An aspartate sits among the hydrophobic strand residues of this site, a lone charge beside a leucine and an isoleucine. The target is an ABC transporter domain-containing protein, and the binder is a 76-residue miniprotein. Every structure and binding outcome here is computed, not measured.

Target sequence: MVFQGFNLLSRRTVYGNVALPLEIAGVAKAEIPARVERLLALVGLEHLRDRYPSQISGGQKQRVGIARALANNPDVLLSDEATSALDPETTHNILALLRDINRKTGVTVVMITHQMEVVRERA

Starting binder: QYYSLPNRLTIELPADSPNARKIADVIREYFRRNHPDIDVTIRVIRVGGRKVYRITLVRRDDDDDDDPTHRIFIIQ

Predicted complex (target, then binder):
Amino acid sequence: MVFQGFNLLSRRTVYGNVALPLEIAGVAKAEIPARVERLLALVGLEHLRDRYPSQISGGQKQRVGIARALANNPDVLLSDEATSALDPETTHNILALLRDINRKTGVTVVMITHQMEVVRERA
Amino acid sequence: QYYSLPNRLTIELPADSPNARKIADVIREYFRRNHPDIDVTIRVIRVGGRKVYRITLVRRDDDDDDDPTHRIFIIQ
């Protein structure tokens, strides 16, 4: 079970932020690049791997947080969109991303939001 | 799959669904930390002979018209 609502480390790149949980878990150094690249591809950020949090949008920061939260293969991901202060269009795109991640990985997602347009049924 | 919380919301999760208890725990902990004005209780009940987790969220103070509506999506 992993909460996804905490701030990125400003002194680490996108890659470095996603790699951190793997480093803490003691994943072999030789395996980390491939796992981080897969996580970045999952959230569509492979082209921003060397950027820092100050160089990316709020929606891109949210995607980095999601990738970081998924690093150790949690059973449940909580995405806190209610406190992220993102615009409705960005929040809608995050919902679409989370549905895609569930489809590809099977992770259970709990998403919390204030946005009415994001909650529109897309069955 | 879509839930909204103006003043009171009840979510029922079949106990045999994937991660049902973890989902209930995650929702309760999130609101305890971030929205202490919302009380969350989890009960185990039987509905039609089937075990269910019932998550009840109640906003304690509803006299502020500017309070945001929370929506909860569960994607399994």

The binder's first helix lies across target Val76, Leu78, Val110 and Ile112 and reaches that aspartate, Asp80. Its fifth strand pairs with the target backbone from Val109 to Thr113. Mutations are always in the binder, and the starting design is the first running best.

## Variant 1: R71E

Binder Arg71, in the fifth strand, pairs with target Thr113 and touches Met116. With glutamate, predicted binding is about the same, and the mutation is dropped. Packing shifts to Thr113, and the surviving backbone bond may explain the tolerance.

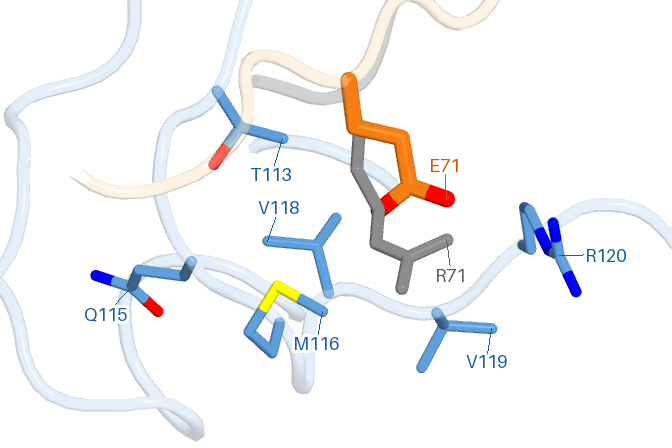
R71E near target Thr113 and Met116, with the old side chain gray, the new one orange and target residues blue. Only one of the repeated predictions is pictured each time, with dashes for its possible hydrogen bonds; the text follows the consensus of the predictions, so the two can differ.

## Variant 2: V26I, Y30V, I74L

On the binder helix, Val26 contacts target Met1, Val76 and Leu78, while Tyr30 lies against Leu78 and Ile112 and hydrogen-bonds to Asp80. Binder Ile74 grazes target Val109. The variant is predicted to bind far worse. No reliable pose emerges, so losing the ring is only a possible cause.

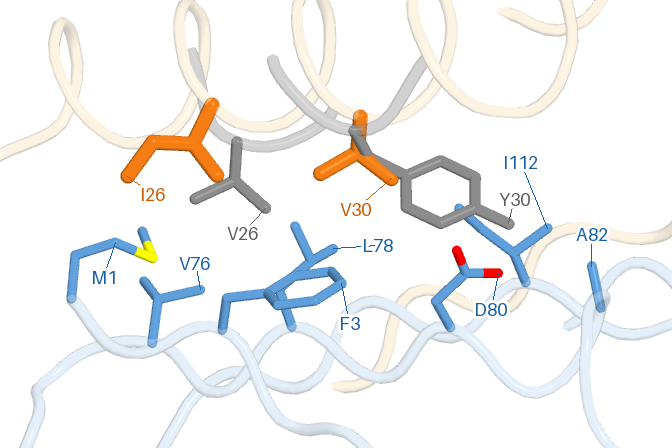
Y30V and V26I near target Val76, Leu78 and Asp80.

## Variant 3: N19D, Y30W, F73A

Binder loop residue Asn19 hydrogen-bonds to target Asp75 and Thr108, Tyr30 meets Asp80, and strand residue Phe73 covers target Leu95, Met111 and Val119. Predicted binding is far worse. Without a trustworthy pose, the added charge, larger ring and lost phenyl group all remain suspects.

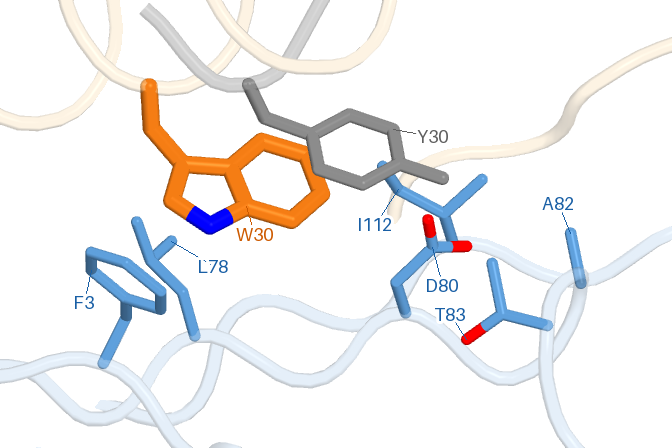
Y30W near target Leu78, Asp80 and Ile112.

## Variant 4: I75F

Near the strand's end, binder Ile75 nestles among target Leu98, Arg99, Asn102 and Val109. The phenylalanine variant is predicted to bind better and becomes the running best. It also reaches Leu95, and its backbone hydrogen-bonds to Asn102. The larger side chain probably fills this partly hydrophobic pocket more completely.

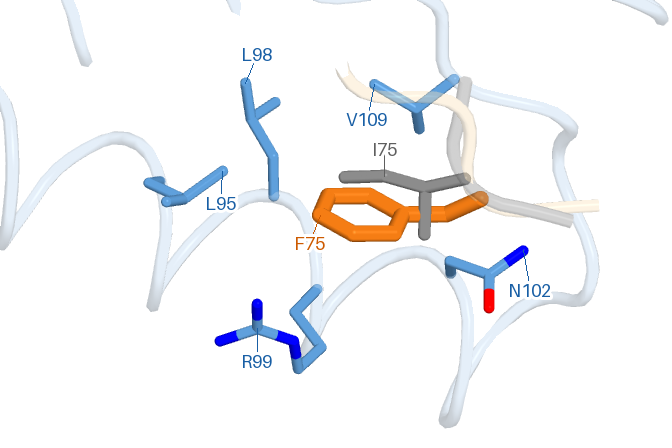
I75F among target Leu95, Leu98 and Asn102.

## Variant 5: K22I, Y30T, Q76F

Binder helix residue Lys22 forms a salt bridge with target Asp75, Tyr30 bonds to Asp80, and terminal Gln76 skims target Asn102. This combination is predicted to bind far worse. The bridge and position 30's hydrogen bond vanish, and new bonds from binder Asn34, His35 and the Phe76 backbone apparently cannot compensate for the changes.

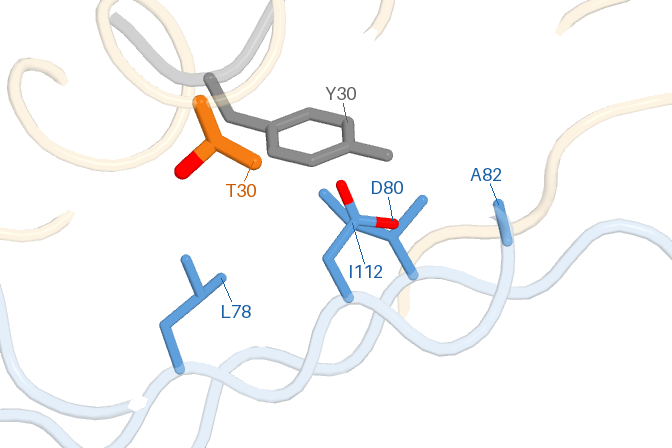
Y30T near target Leu78, Asp80 and Ile112.

## Variant 6: I45A, D66G, H70F

Binder His70, in the fifth strand, rests on target His114, while Ile45 and Asp66 make no lasting contact. Predicted binding is better, and all three mutations carry forward. Phe70 adds target Ala82, and binder Ile72 meets Ile112. Extra hydrophobic packing is the likely reason, though this variant does not isolate it.

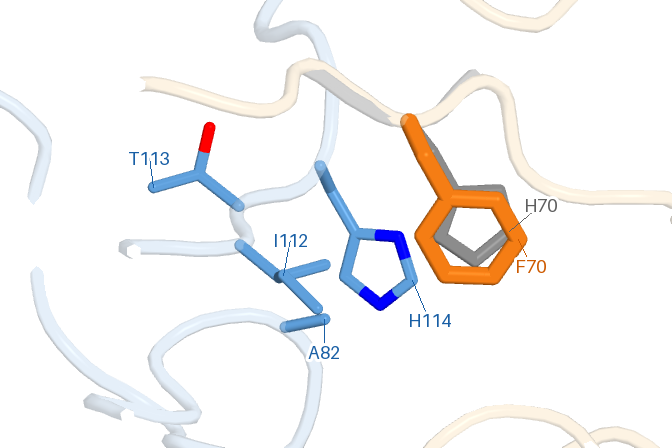
H70F near target Ala82 and His114.

## Variant 7: Y30F

This mutation removes the hydroxyl linking binder Tyr30 to target Asp80. Predicted binding hardly changes, and tyrosine stays. Phenylalanine still contacts Leu78, Asp80 and Ile112, suggesting that the ring matters more than the hydrogen bond.

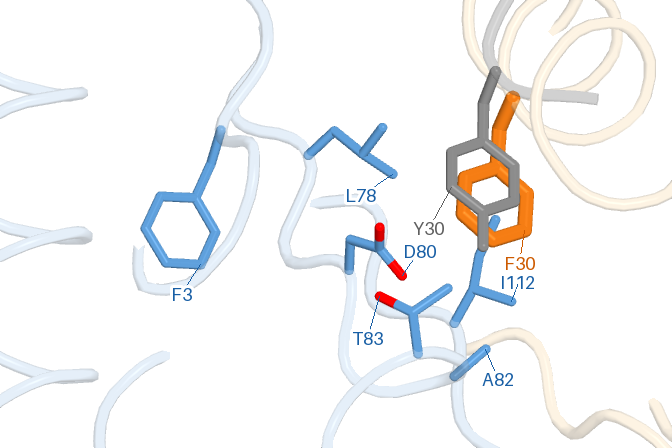
Y30F beside target Leu78, Asp80 and Ile112.

## Variant 8: F70S

Binder Phe70 lies against target Ala82 and His114. With serine, the design is predicted to bind far worse. Ser70 hydrogen-bonds to His114 but leaves Ala82, and binder Ile27, Phe31 and Ile72 lose their packing on target Val110 or Ile112. The ring appears to support a wider hydrophobic cluster.

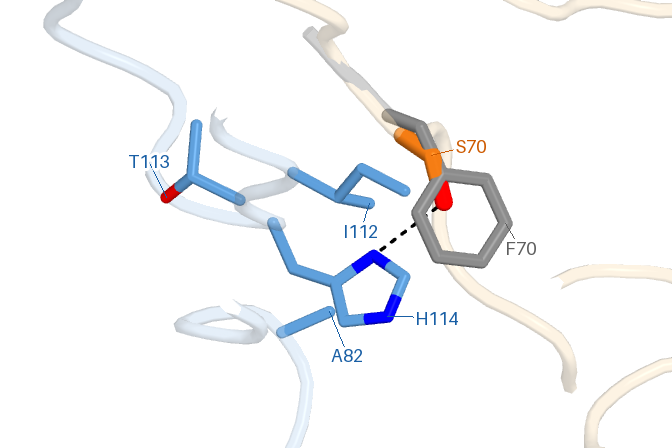
F70S near target Ala82, Ile112 and His114.

## Variant 9: I27V, P68L, F73Y

The binder's helical Ile27 touches target Val110, its loop residue Pro68 touches His114, and its Phe73 contacts Leu95 and Met111. The result is worse predicted binding. Leu68 and Tyr73 keep those partners, but the shorter Val27 scarcely reaches Val110. That gap, or a hydroxyl in nonpolar surroundings, could be responsible.

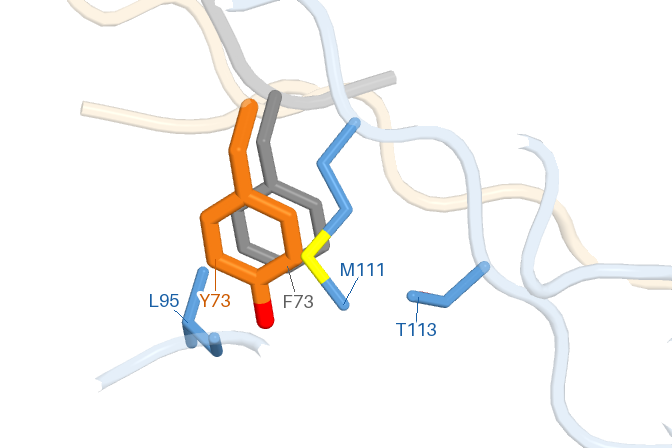
F73Y near target Leu95 and Met111.

## Variant 10: K22Y, V26N, F75E

Binder Lys22 pairs with target Asp75, Val26 contacts target Met1 and Leu78, and Phe75 fills the pocket by Leu98. The variant is predicted to bind far worse and cannot be placed with confidence. Burying polar groups at two hydrophobic positions would plausibly be costly.

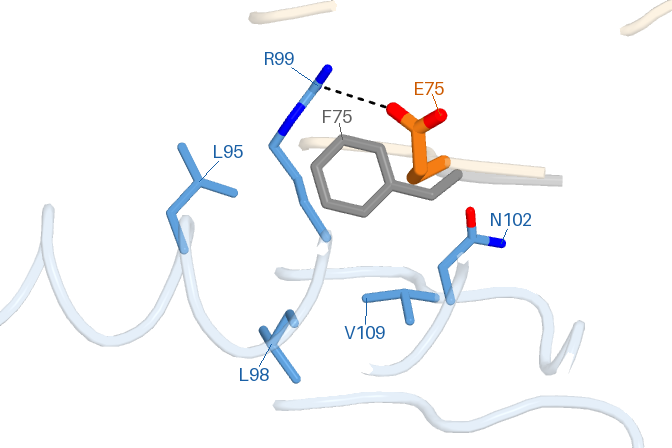
F75E with target Leu95, Leu98 and Arg99.

## Variant 11: I23T, T69V, R71H

Binder Ile23 sits against target Thr108 and Val110, while Thr69 and Arg71 make backbone bonds to target Gln115 and Thr113. Predicted to bind better, this variant becomes the running best. His71 keeps its backbone bond and contacts Thr113 through Met116 plus Val119, which binder Tyr2 now also reaches. The Val69 backbone bonds to His114, and Thr23 retains only glancing contact. Histidine's broader packing may outweigh that loss, but no single mutation can be credited.

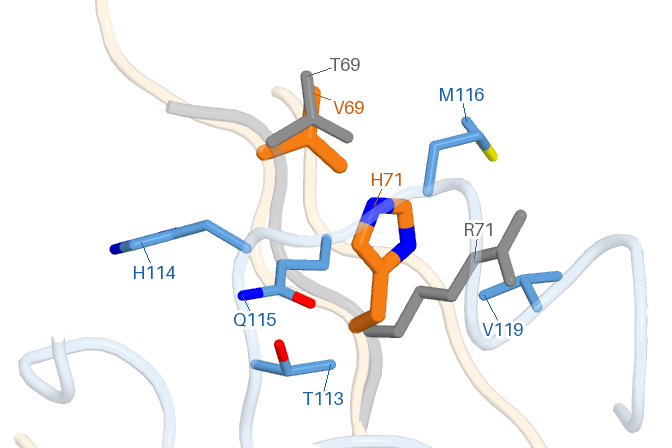
R71H and T69V near target Thr113, His114 and Val119.

## Variant 12: N34S

Binder helix residue Asn34 only brushes target Gln4. Serine leaves predicted binding about level and is not adopted. Its contact is equally faint, as expected of a peripheral position.

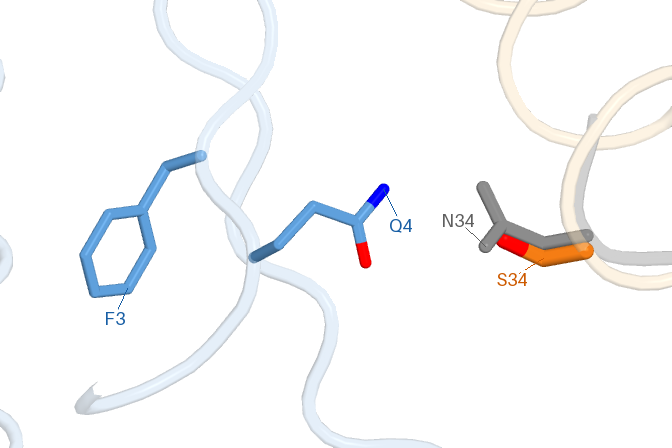
N34S near target Phe3 and Gln4.

## Variant 13: I27Y, P68I, F75M

Binder Ile27, Pro68 and Phe75 meet target Val110, His114 and the Leu98 pocket, respectively. Replacing them makes predicted binding far worse. Tyr27 has no stable contact, Ile68 still touches His114, and Met75 occupies the pocket without the backbone bond to Asn102. Tyrosine may be too bulky here, though the effects cannot be separated.

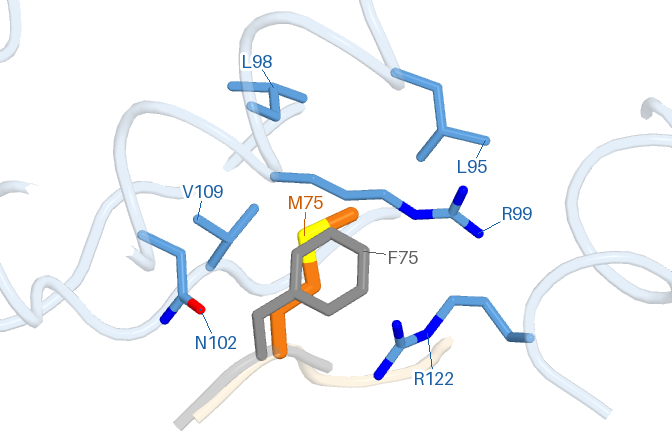
F75M among target Leu95, Leu98 and Asn102.

## Variant 14: F31Y

Phe31 on the binder helix leans on target Ile112. The tyrosine variant is predicted to bind worse. The contact persists and so does not explain the result, but the hydroxyl may be buried without a partner.

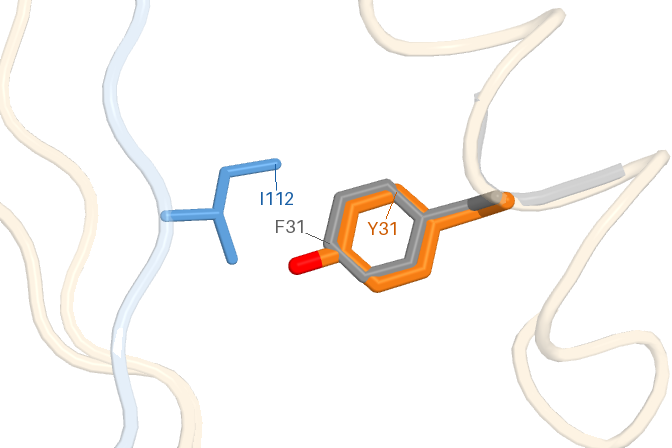
F31Y beside target Ile112.

## Variant 15: N19H, Y30R, F75Y

Binder Asn19 bonds to target Asp75 and Thr108, Tyr30 spans target Phe3, Leu78, Asp80 and Ile112, and Phe75 reaches Leu95 and Leu98. Far worse binding is predicted. His19 loses Thr108, Arg30 forms a salt bridge with Asp80 but leaves Phe3, and Tyr75 loses both pocket leucines. The charge pair seemingly cannot repay these losses.

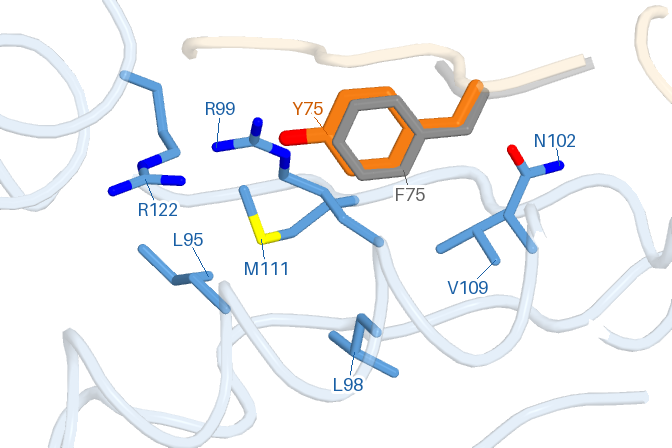
F75Y near target Leu95, Leu98 and Arg99.

## Variant 16: D16A, K51P, I55V

Binder Asp16, in a loop, and Lys51 and Ile55, in the fourth strand, have no consistent target contact. Predicted binding is essentially unchanged, and the running best stands. The replacements also stay off the interface, which probably explains it.

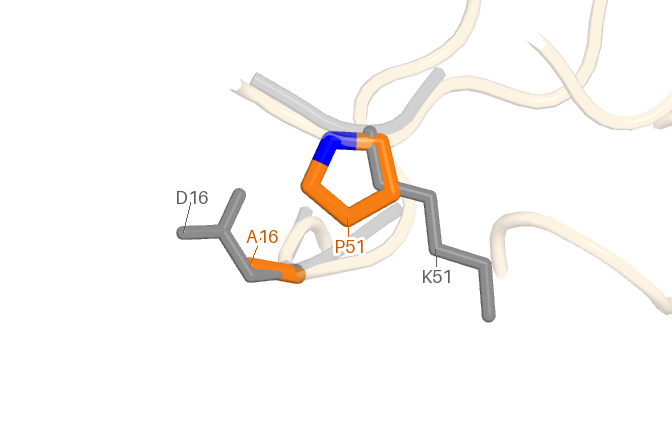
D16A and K51P, with no target residue close enough to draw.

## Variant 17: V26W, V69S, F73I

Binder Val26 touches target Met1, Val76 and Leu78, Val69 bonds to His114, and Phe73 covers Leu95, Val118 and Val119. This variant is predicted to bind far worse. Trp26 and Ser69 keep those partners, Ile73 trades Val118 for Met111, and binder Ile72 packing and Phe75's bond to Asn102 disappear. The altered sizes may shift how the binder sits.

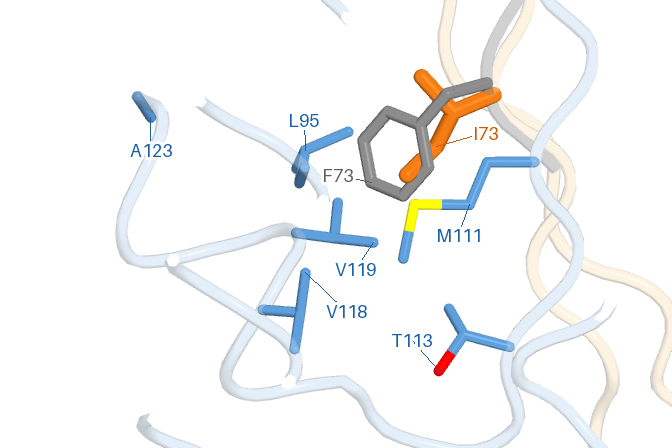
F73I near target Leu95, Met111 and Val118.

## Variant 18: K22M

Binder Lys22 makes the salt bridge to target Asp75. Methionine gives about the same predicted binding and is not kept. It contacts target Asp75 and Val76, so nonpolar packing can apparently stand in for the charge pair.

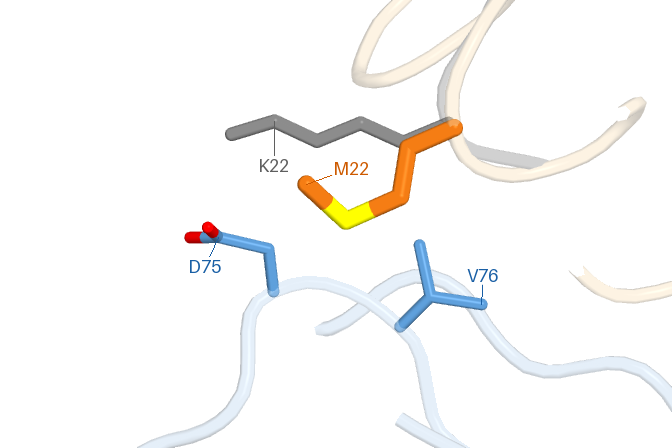
K22M beside target Asp75 and Val76.

## Variant 19: K22A, Y30K, P68L

Binder Lys22, Tyr30 and Pro68 engage target Asp75, the patch around Asp80, and His114, respectively. Predicted binding becomes far worse. Ala22 loses Asp75, Leu68 keeps His114, and Lys30 bridges to Asp80 but leaves target Phe3 and Leu78. Again, charge seems a poor substitute for ring packing, though the other mutations may contribute.

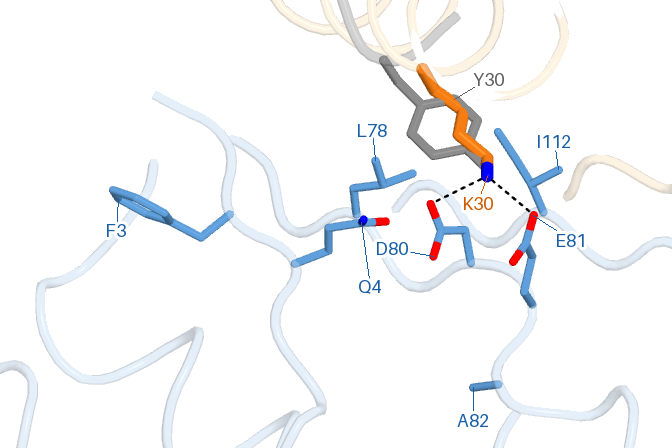
Y30K near target Phe3, Leu78 and Asp80.

## What the target wants

The overall best is variant 11, which carries I23T, I45A, D66G, T69V, H70F, R71H and I75F. It is predicted to bind far better than the start, with a confidently modelled interface.

Final binder: QYYSLPNRLTIELPADSPNARKTADVIREYFRRNHPDIDVTIRVARVGGRKVYRITLVRRDDDDDGDPVFHIFIFQ

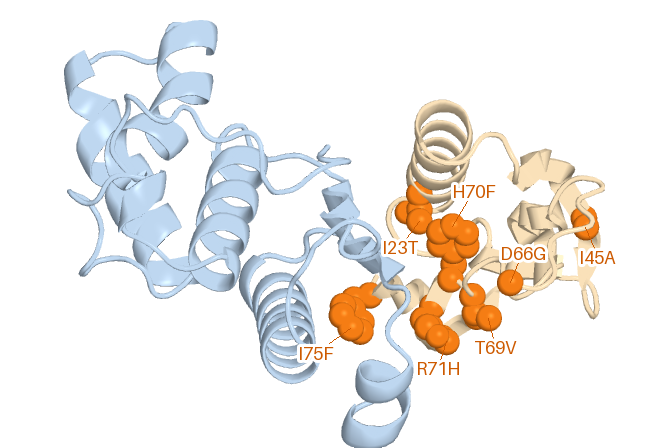
The final complex, with the target pale blue, the binder pale orange and side chains that differ from the start as orange spheres.

The predictions favor a binder strand paired with target Val109, Met111 and Thr113 and lined with rings. The clearest evidence supports phenylalanine at binder position 70, against target Ala82 and His114, and at 75, against Leu95 and Leu98. Binder His71 and Phe73 extend this surface, though their support comes from combined mutations.

On the binder helix, the predictions favor tyrosine or phenylalanine at 30 and phenylalanine at 31. The best design also keeps aliphatic Val26 and Ile27 and the hydrogen bonds of loop residue Asn19, while position 22 accepts lysine or methionine.

They disfavor serine at 70 and tyrosine at 31 and, less certainly, polar groups at 75 and small or charged residues at 30. Even beside target Asp80, they lean toward a well-fitted ring over a complementary charge.